Researcher: The target is shikimate kinase from Bacillaceae: MQIIYLIGFMGSGKTTVGRALSEAMQEQAVDIDVEIESRLGKKIVDIFQDEGECGFRIHETATLRSLQHIPIISTGGGIVERQENITYMKETGVIVYLKASYELIAKRLSGDSSRPLWQGNQEKRALYQRRITMYAACADVTVDCNKLTLEEQVDFILSQVKV

The starting minibinder is: SKAAEKGRAFIKKLEALMDEYEDVAGQSMVMEVLFERAMNLVERYEDRAERIENGEDPKKLPSEEEFDEFMKDIYDKAKKYLEKLRKEKEAAQ

In silico complex, binder last:
């Protein structure tokens, strides 16, 4: 069985879609950041404090490779920062991009998309803009989270992957 | 929903903390990942509420207290990290 990798910007619904896929397929799903913490016995902030971003990314890659028998993996938003992660995911499974507009993500978090911090935060918006090009470039399947409900997203993913 | 309101309040609190420490928070990759952890936690909390509304037994899901502890842990670690960054910046000057 091919591994289903869920990628996307923070707040795109990777965890929720992963759980819903797990239920629909009756297959195990894991969140890679939870697995990183479990594997190291440390919270992610402590990994960063002790080893920096470079150390965290090394552990992220090692953890990704350790999950080779897990059918559904919800990844962190930064999984695409290392090319070797992208290469590995393409070799071992199907990359599913949960595409959500910046505005949708901001609305989901605030309930009011007019919030200045999210709407006017140029740093977060710049990160979003860079990341979506990386997600789109590596995705095998792209899900329109703005248009589709959760049930529709799951049905679409299942229609696009051979399980 | 009450879960959505509580989740939004937590994110608001975390954003206010980052704004208080804007002199060090803006380019911190740790804060980006930590904020993503916070958003994922809120997503799980809202999903729990929806599952209960759809008839799942609350006792088979993480408790409200567990989510409160996770939220507090994220906030406390974020604050400790931002305080550390500010002290380092002041020491370098």
């Amino acid at each position: 069985m091919q591994i289903i990798y869920l990628i996307g910007f923070m707040g795109s619904g990777k965890t929720t879609v992963g759980r819903a896929l797990s239920e629909a397929m009756q297959e195990q799903a894991v969140d890679i950041d939870v697995e990183i913490e479990s594997r190291l016995g440390k919270k992610i902030v402590d990994i960063f404090q002790d080893e920096g971003e470079c150390g965290f990314r090394i552990h992220e890659t090692a953890t990704l490779r350790s999950l080779q028998h897990i059918p559904i993996i919800s990844t962190g938003g930064g999984i695409v920062e290392r090319q070797e992660n992208i290469t590995y995911m393409k070799e071992t499974g199907v990359i599913v991009y949960l595409k959500a507009s910046y505005e949708l993500i901001a609305k989901r978090l605030s309930g009011d998309s007019s919030r200045p911090l999210w709407q006017g935060n140029q740093e977060k918006r710049a990160l979003y803009q860079r990341r979506i090009t990386m997600y789109a470039a590596c995705a095998d399947v792209t899900v329109d989270c703005n248009k589709l409900t959760l049930e529709e997203q799951v049905d679409f993913i299942l229609s696009q992957v051979k399980v | 929903s009450k879960a959505a309101e509580k989740g939004r309040a937590f994110i608001k609190k975390l954003e206010a903390l980052m704004d208080e420490y804007e002199d060090v928070a803006g380019q911190s990759m740790v804060m980006e990942v930590l904020f993503e952890r916070a958003m994922n936690l809120v997503e799980r909390y809202e999903d729990r509420a929806e599952r209960i509304e759809n008839g799942e037994d609350p006792k088979k899901l993480p408790s409200e207290e567990e989510f409160d502890e996770f939220m507090k842990d994220i906030y406390d670690k974020a604050k400790k990290y931002l305080e550390k960054l500010r002290k380092e910046k002041e020491a370098a000057q």

Modeller: All structures and outcomes here are computed, not measured.

Researcher: What's the binding verdict on the binder swaps E36S+R51A?

Modeller: Unfavorable: weaker predicted binding. In binder helix 2, Glu36 lies against target Met10, pairs with Lys14 and hydrogen-bonds to Gly77's backbone; serine only grazes target Asp33. Ala51 sheds a like charge near target Arg19 but also a salt bridge to Glu23. The binder shifts, and either swap could be responsible.

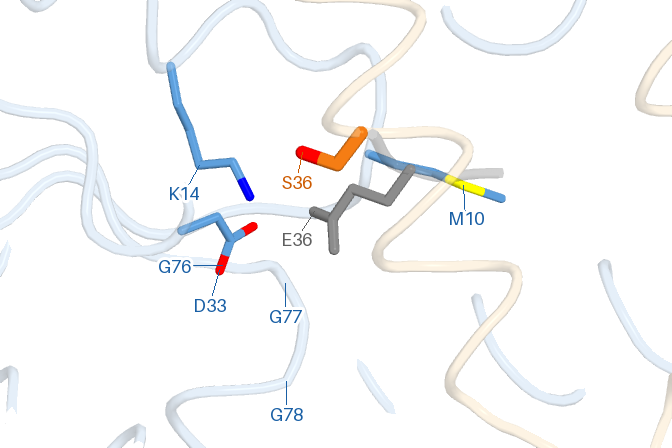
E36S near target Met10, Lys14 and Gly77, with the old side chain gray, the new orange and target residues blue. The close-ups each come from a single predicted structure, whose polar contacts are dashed; the description keeps to bonds found in a majority of the models.

Researcher: Classify E15Q as affinity-enhancing, affinity-reducing or neutral.

Modeller: Neutral, as modelled. In helix 1, Glu15 hydrogen-bonds to target Trp118, while glutamine bonds to target Leu117's backbone, perhaps an even trade. The starting design remains the incumbent.

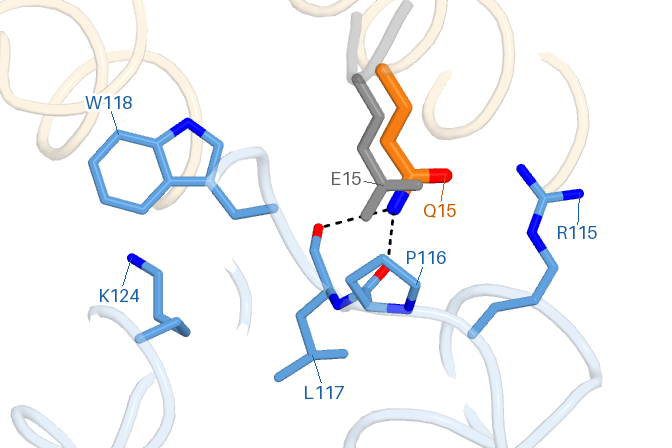
E15Q beside target Leu117 and Trp118.

Researcher: Which direction does binding move with R37A+R51Y?

Modeller: Downward, in the prediction. The swaps remove the arginines that meet target Asp33 and Glu23. This candidate cannot be placed reliably, so its contacts offer no explanation.

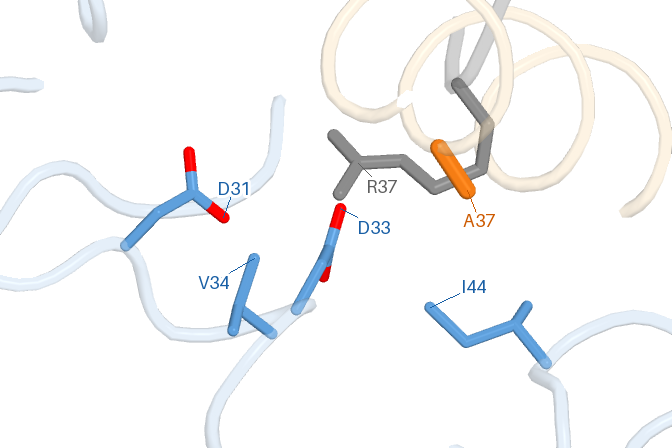
R37A near target Asp33 and Ile44.

Researcher: Should I expect V30W+R44Y to boost binding?

Modeller: No, expect a decline. Trp30 keeps valine's contact with target Phe48 and adds Val45, while position 44 moves from target Thr15 to Arg19. Binder Glu43 loses its hydrogen bond to target Thr16, so the rings may disturb the fit.

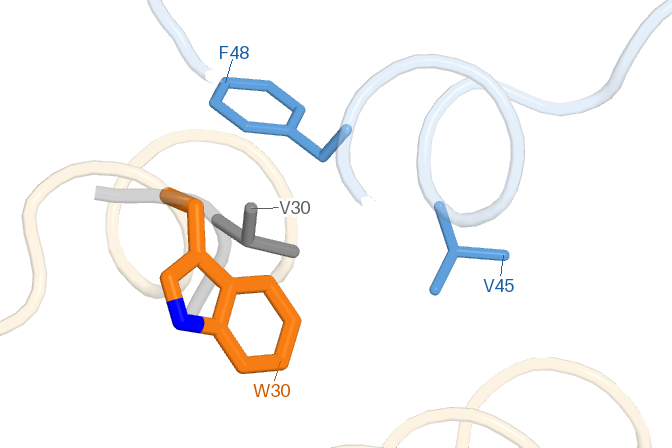
V30W beside target Val45 and Phe48.

Researcher: Will R8T+E36M let the binder engage the target more strongly?

Modeller: No, far less strongly, by prediction, and with no dependable pose. Arg8 had bonded to target Ser110's backbone, and uncharged methionine cannot reproduce Glu36's salt bridge to target Lys14. Either loss might matter.

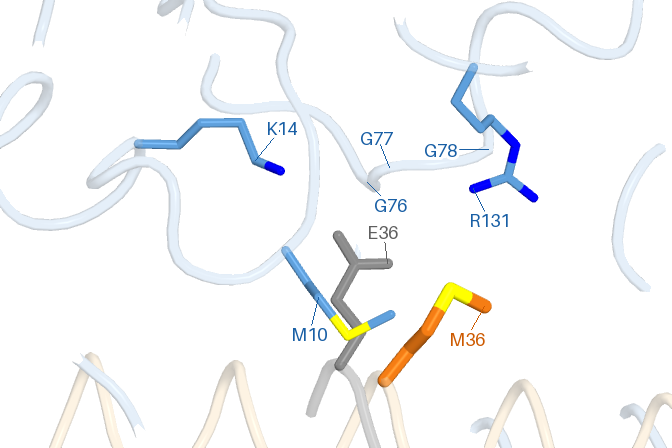
E36M near target Met10, Lys14 and Arg131.

Researcher: What's the verdict on K12E+M18A?

Modeller: Favorable: stronger predicted binding. Lys12 had no lasting partner, whereas Glu12 rests against target Leu117. Position 18 makes no stable contact either way. Binder Asn40 and Lys84 also gain hydrogen bonds to target Thr15 and Gln49. Both swaps carry forward in the new incumbent.

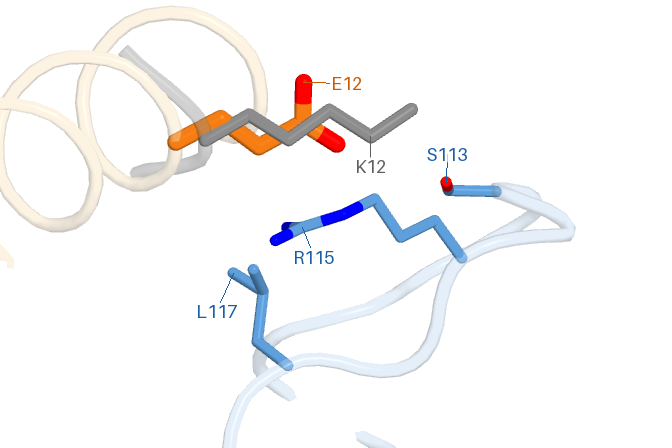
K12E near target Arg115 and Leu117.

Researcher: How would you classify E32D+K77F for affinity?

Modeller: Strongly affinity-enhancing, as computed. In helix 3, Lys77's salt bridge to target Asp46 gives way to a phenyl ring against target Val45, Phe48 and Gln49, plausibly covering a greasy patch. The shorter Asp32 keeps target Leu127 but releases Met10 and Arg131. The binder resettles, bringing its Ile11 onto target Trp118 and separating its Glu36 from target Lys14. Both swaps join the incumbent.

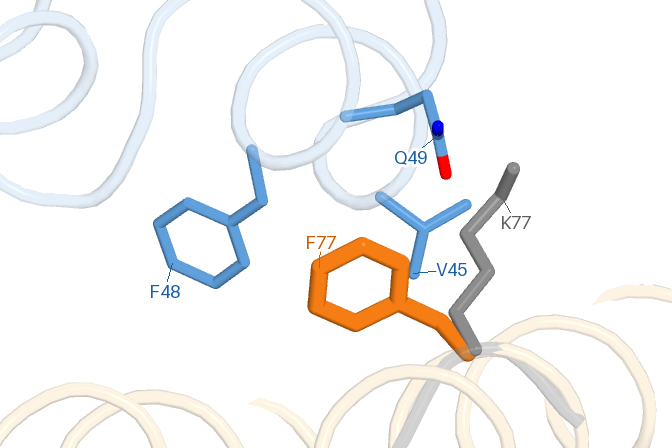
K77F by target Val45, Phe48 and Gln49, with the old binder overlaid on the new pose.

Researcher: Which way does binding move with R37K+E43N?

Modeller: Sharply downward, in the model. Lys37 preserves arginine's packing and its salt bridge to target Asp33. Glu43, however, had hydrogen-bonded to the backbone of target Lys14, Thr15 and Thr16, and asparagine merely brushes Gly11. Backbone amides can cradle a carboxylate, making E43N the likelier cause, though it isn't isolated.

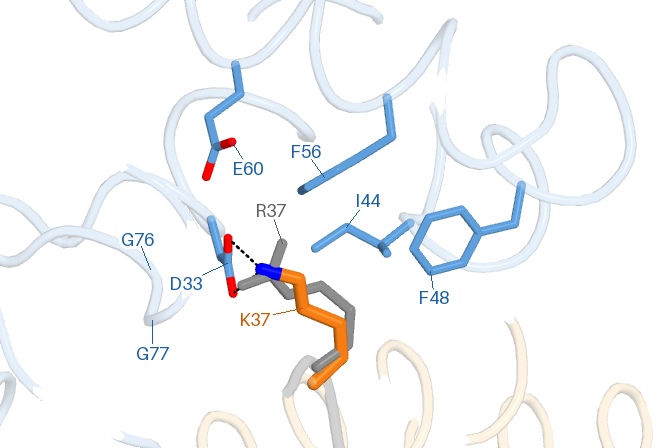
R37K near target Asp33, Ile44 and Phe56.

Researcher: Should I expect a boost from V30K+E69D?

Modeller: No, expect a steep decline. Val30 only skims target Glu53, and lysine finds no regular partner. Shortening Glu69 breaks its salt bridge to target Lys43, suggesting that reach matters as well as charge.

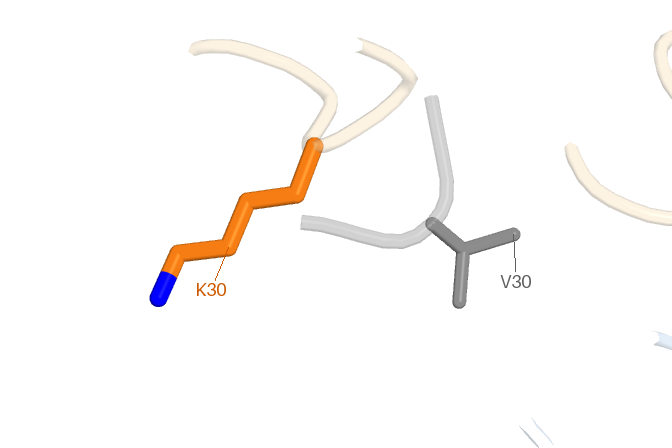
V30K, with the old binder overlaid on the new pose and no target residue near enough to draw.

Researcher: Will E36V+N40Q make the binder engage more strongly?

Modeller: No, much less strongly, the prediction says, and placement is uncertain. In the incumbent, Glu36 pairs with target Arg131 and bonds to Gly78's backbone, while binder Asn40 hydrogen-bonds to target Asp31 and Asp33. Valine's side chain cannot make such bonds, and glutamine may be too long.

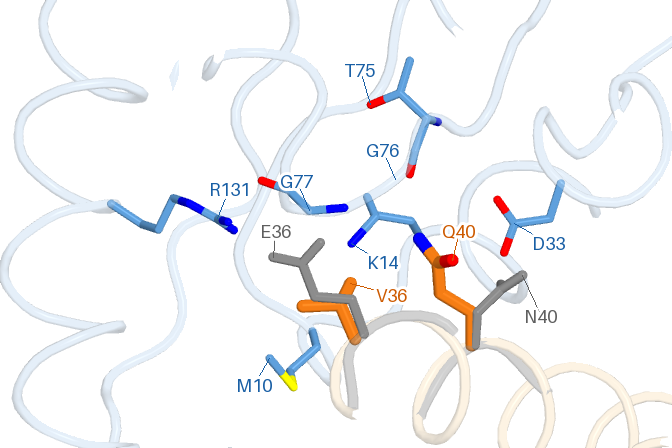
E36V+N40Q overlaid on the earlier pose, near target Asp33, Gly77 and Arg131.

Researcher: What's the binding verdict on E36N+R37L?

Modeller: Unfavorable: far weaker predicted binding. Asn36 still touches target Met10, and Leu37 target Ile44, but their salt bridges to target Arg131 and Asp33 disappear. Binder Asp32 picks up that arginine, apparently without making up the loss.

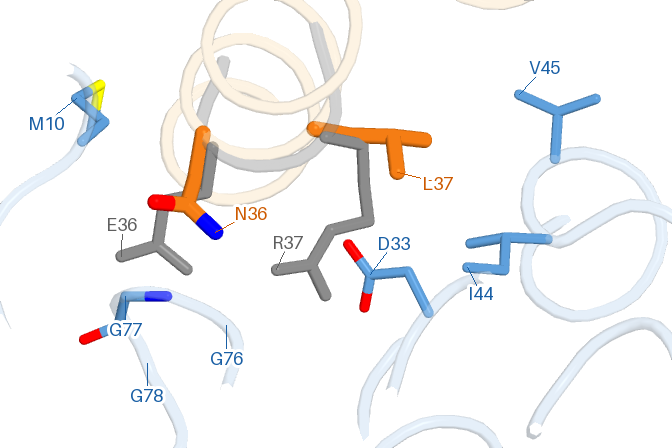
E36N+R37L near target Met10, Asp33 and Ile44.

Researcher: Is E15R+E50Y affinity-enhancing, affinity-reducing or neutral?

Modeller: Heavily affinity-reducing, as modelled. Glu15 now hydrogen-bonds to target Trp118 and Asn121 and pairs with Lys124. Arginine finds backbone partners instead, but brings positive charge near target Arg115. Tyr50 replaces a salt bridge to target Arg19 with simple packing. Both swaps plausibly worsen the charge match.

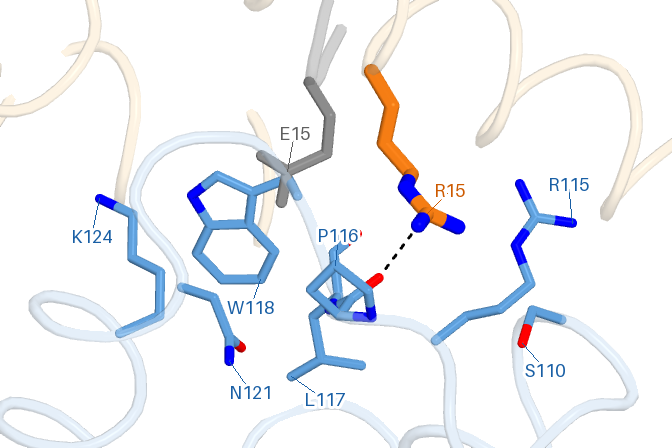
E15R near target Arg115, Trp118 and Lys124.

Researcher: Where does binding go with E12Q?

Modeller: Downward, by prediction. Glu12 sits against target Leu117, which glutamine hardly reaches, and binder Ile11 loses target Leu117 and Trp118. Since the side chains are similar in size, the negative charge may help seat helix 1.

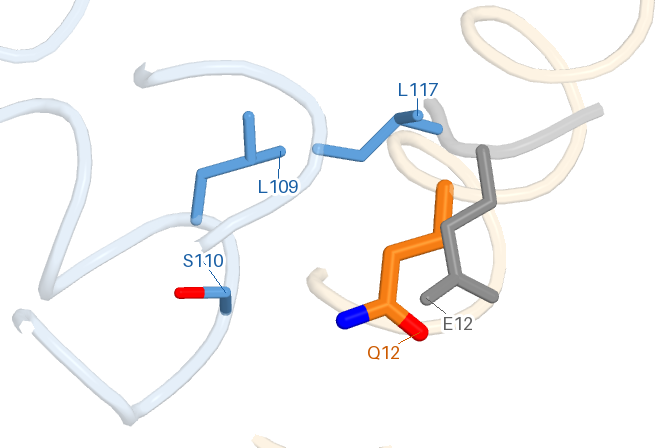
E12Q near target Leu109, Ser110 and Leu117.

Researcher: Should I expect F77V to boost binding?

Modeller: No, expect a large drop. Valine retains target Val45 but loses Phe48 and Gln49, and the binder moves. This lone swap suggests that hydrophobicity is insufficient here without the ring's breadth.

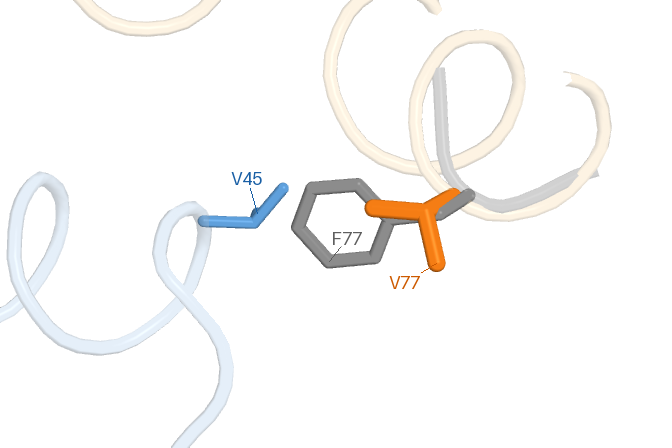
F77V beside target Val45, with the old binder overlaid on the new pose.

Researcher: Will E36R let the binder hold on more strongly?

Modeller: No, far less strongly, as computed. No trustworthy pose emerges, but reversing the charge that paired with target Arg131 probably turns attraction into repulsion.

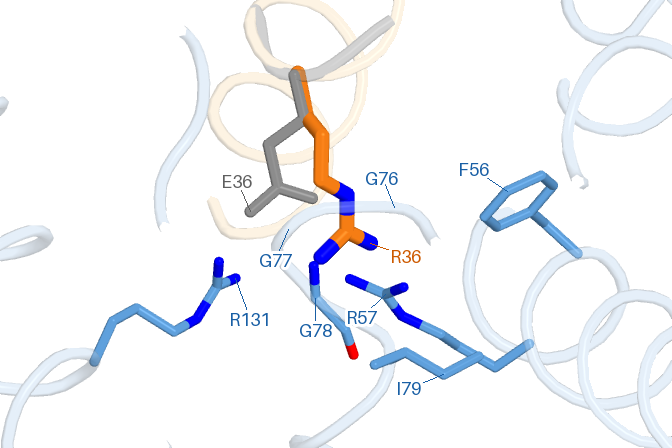
E36R overlaid on the earlier pose, near target Arg57, Gly78 and Arg131.

Researcher: What's the verdict on F70K?

Modeller: Favorable: stronger predicted binding. Phe70, in helix 3, has no persistent target contact, while lysine forms a salt bridge with target Glu37, the likely source of the gain. Binder Arg44 also settles against target Asp31. This candidate becomes the incumbent.

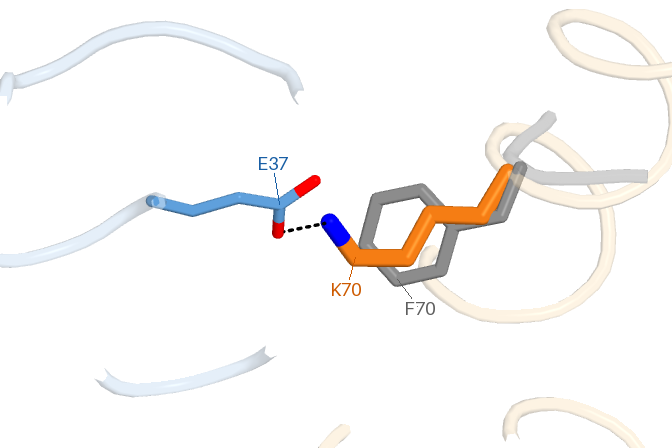
F70K beside target Glu37.

Researcher: Classify E15K+R37A for affinity.

Modeller: Severely affinity-reducing, in the prediction. Lys15 touches target Leu117 but forfeits glutamate's bonds to Trp118 and Lys124. Ala37 gives up the salt bridge to target Asp33 and the packing against Ile44 and Phe56. Both losses could contribute.

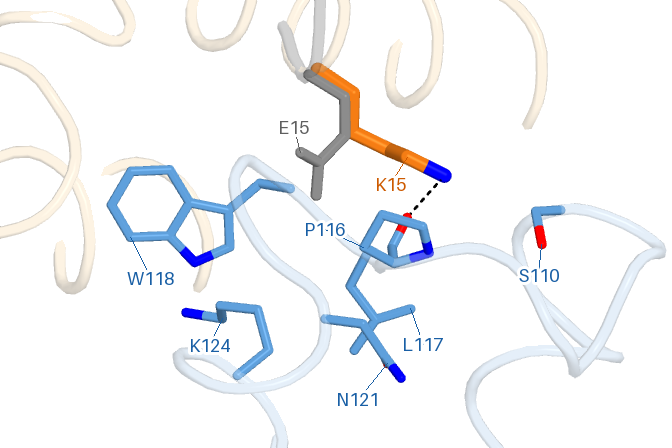
E15K near target Leu117, Trp118 and Lys124.

Researcher: Which direction does binding move with E15M?

Modeller: Downward, as modelled. Methionine lies along target Leu117 and Trp118, but lacks the hydrogen bond to that tryptophan and the salt bridge to target Lys124. Packing alone seems a poor substitute.

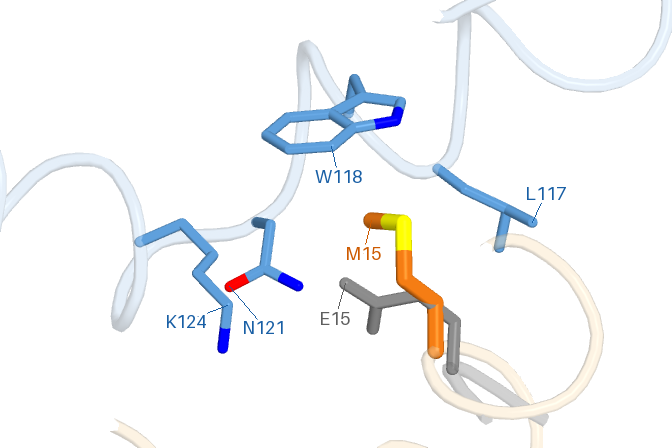
E15M near target Leu117, Trp118 and Lys124.

Researcher: Which design is best overall?

Modeller: The incumbent carrying K12E+M18A+E32D+F70K+K77F, with a confidently modelled interface and far better predicted binding than the start: SKAAEKGRAFIEKLEALADEYEDVAGQSMVMDVLFERAMNLVERYEDRAERIENGEDPKKLPSEEEFDEKMKDIYDFAKKYLEKLRKEKEAAQ

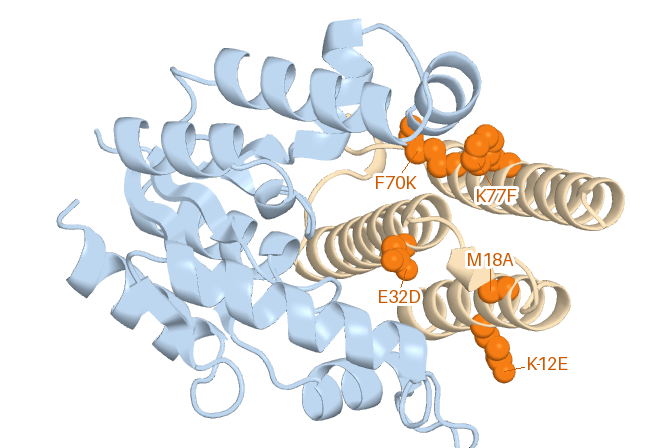
The final complex, with the target pale blue, the binder pale orange and side chains changed from the start as orange spheres.

Researcher: What does this target want from a binder?

Modeller: The predictions favor a helix 2 with well-placed charges: Glu36 by target Arg57 and Arg131, Arg37 against target Asp33, and Glu43 on the backbone of target Lys14 to Thr16. Of these, only position 36 is changed alone. Around them, binder Phe35 and Met39 cover target Met10, and binder Asn40 bonds to target Asp31 and Asp33.

On helix 1, they favor glutamates at 12 and 15, facing target Arg115, Trp118 and Lys124, although glutamine at 15 is tolerated in the starting design. On helix 3, they favor an aromatic ring at 77 for target Val45 and Phe48, lysine at 70 for target Glu37, and possibly glutamate's full length at 69 for target Lys43.

They disfavor reversing the charge at 36, shrinking the ring at 77, and neutralizing the helix 1 acids once those are engaged. Positive charge at 15 also fares poorly, though it appears only in paired swaps.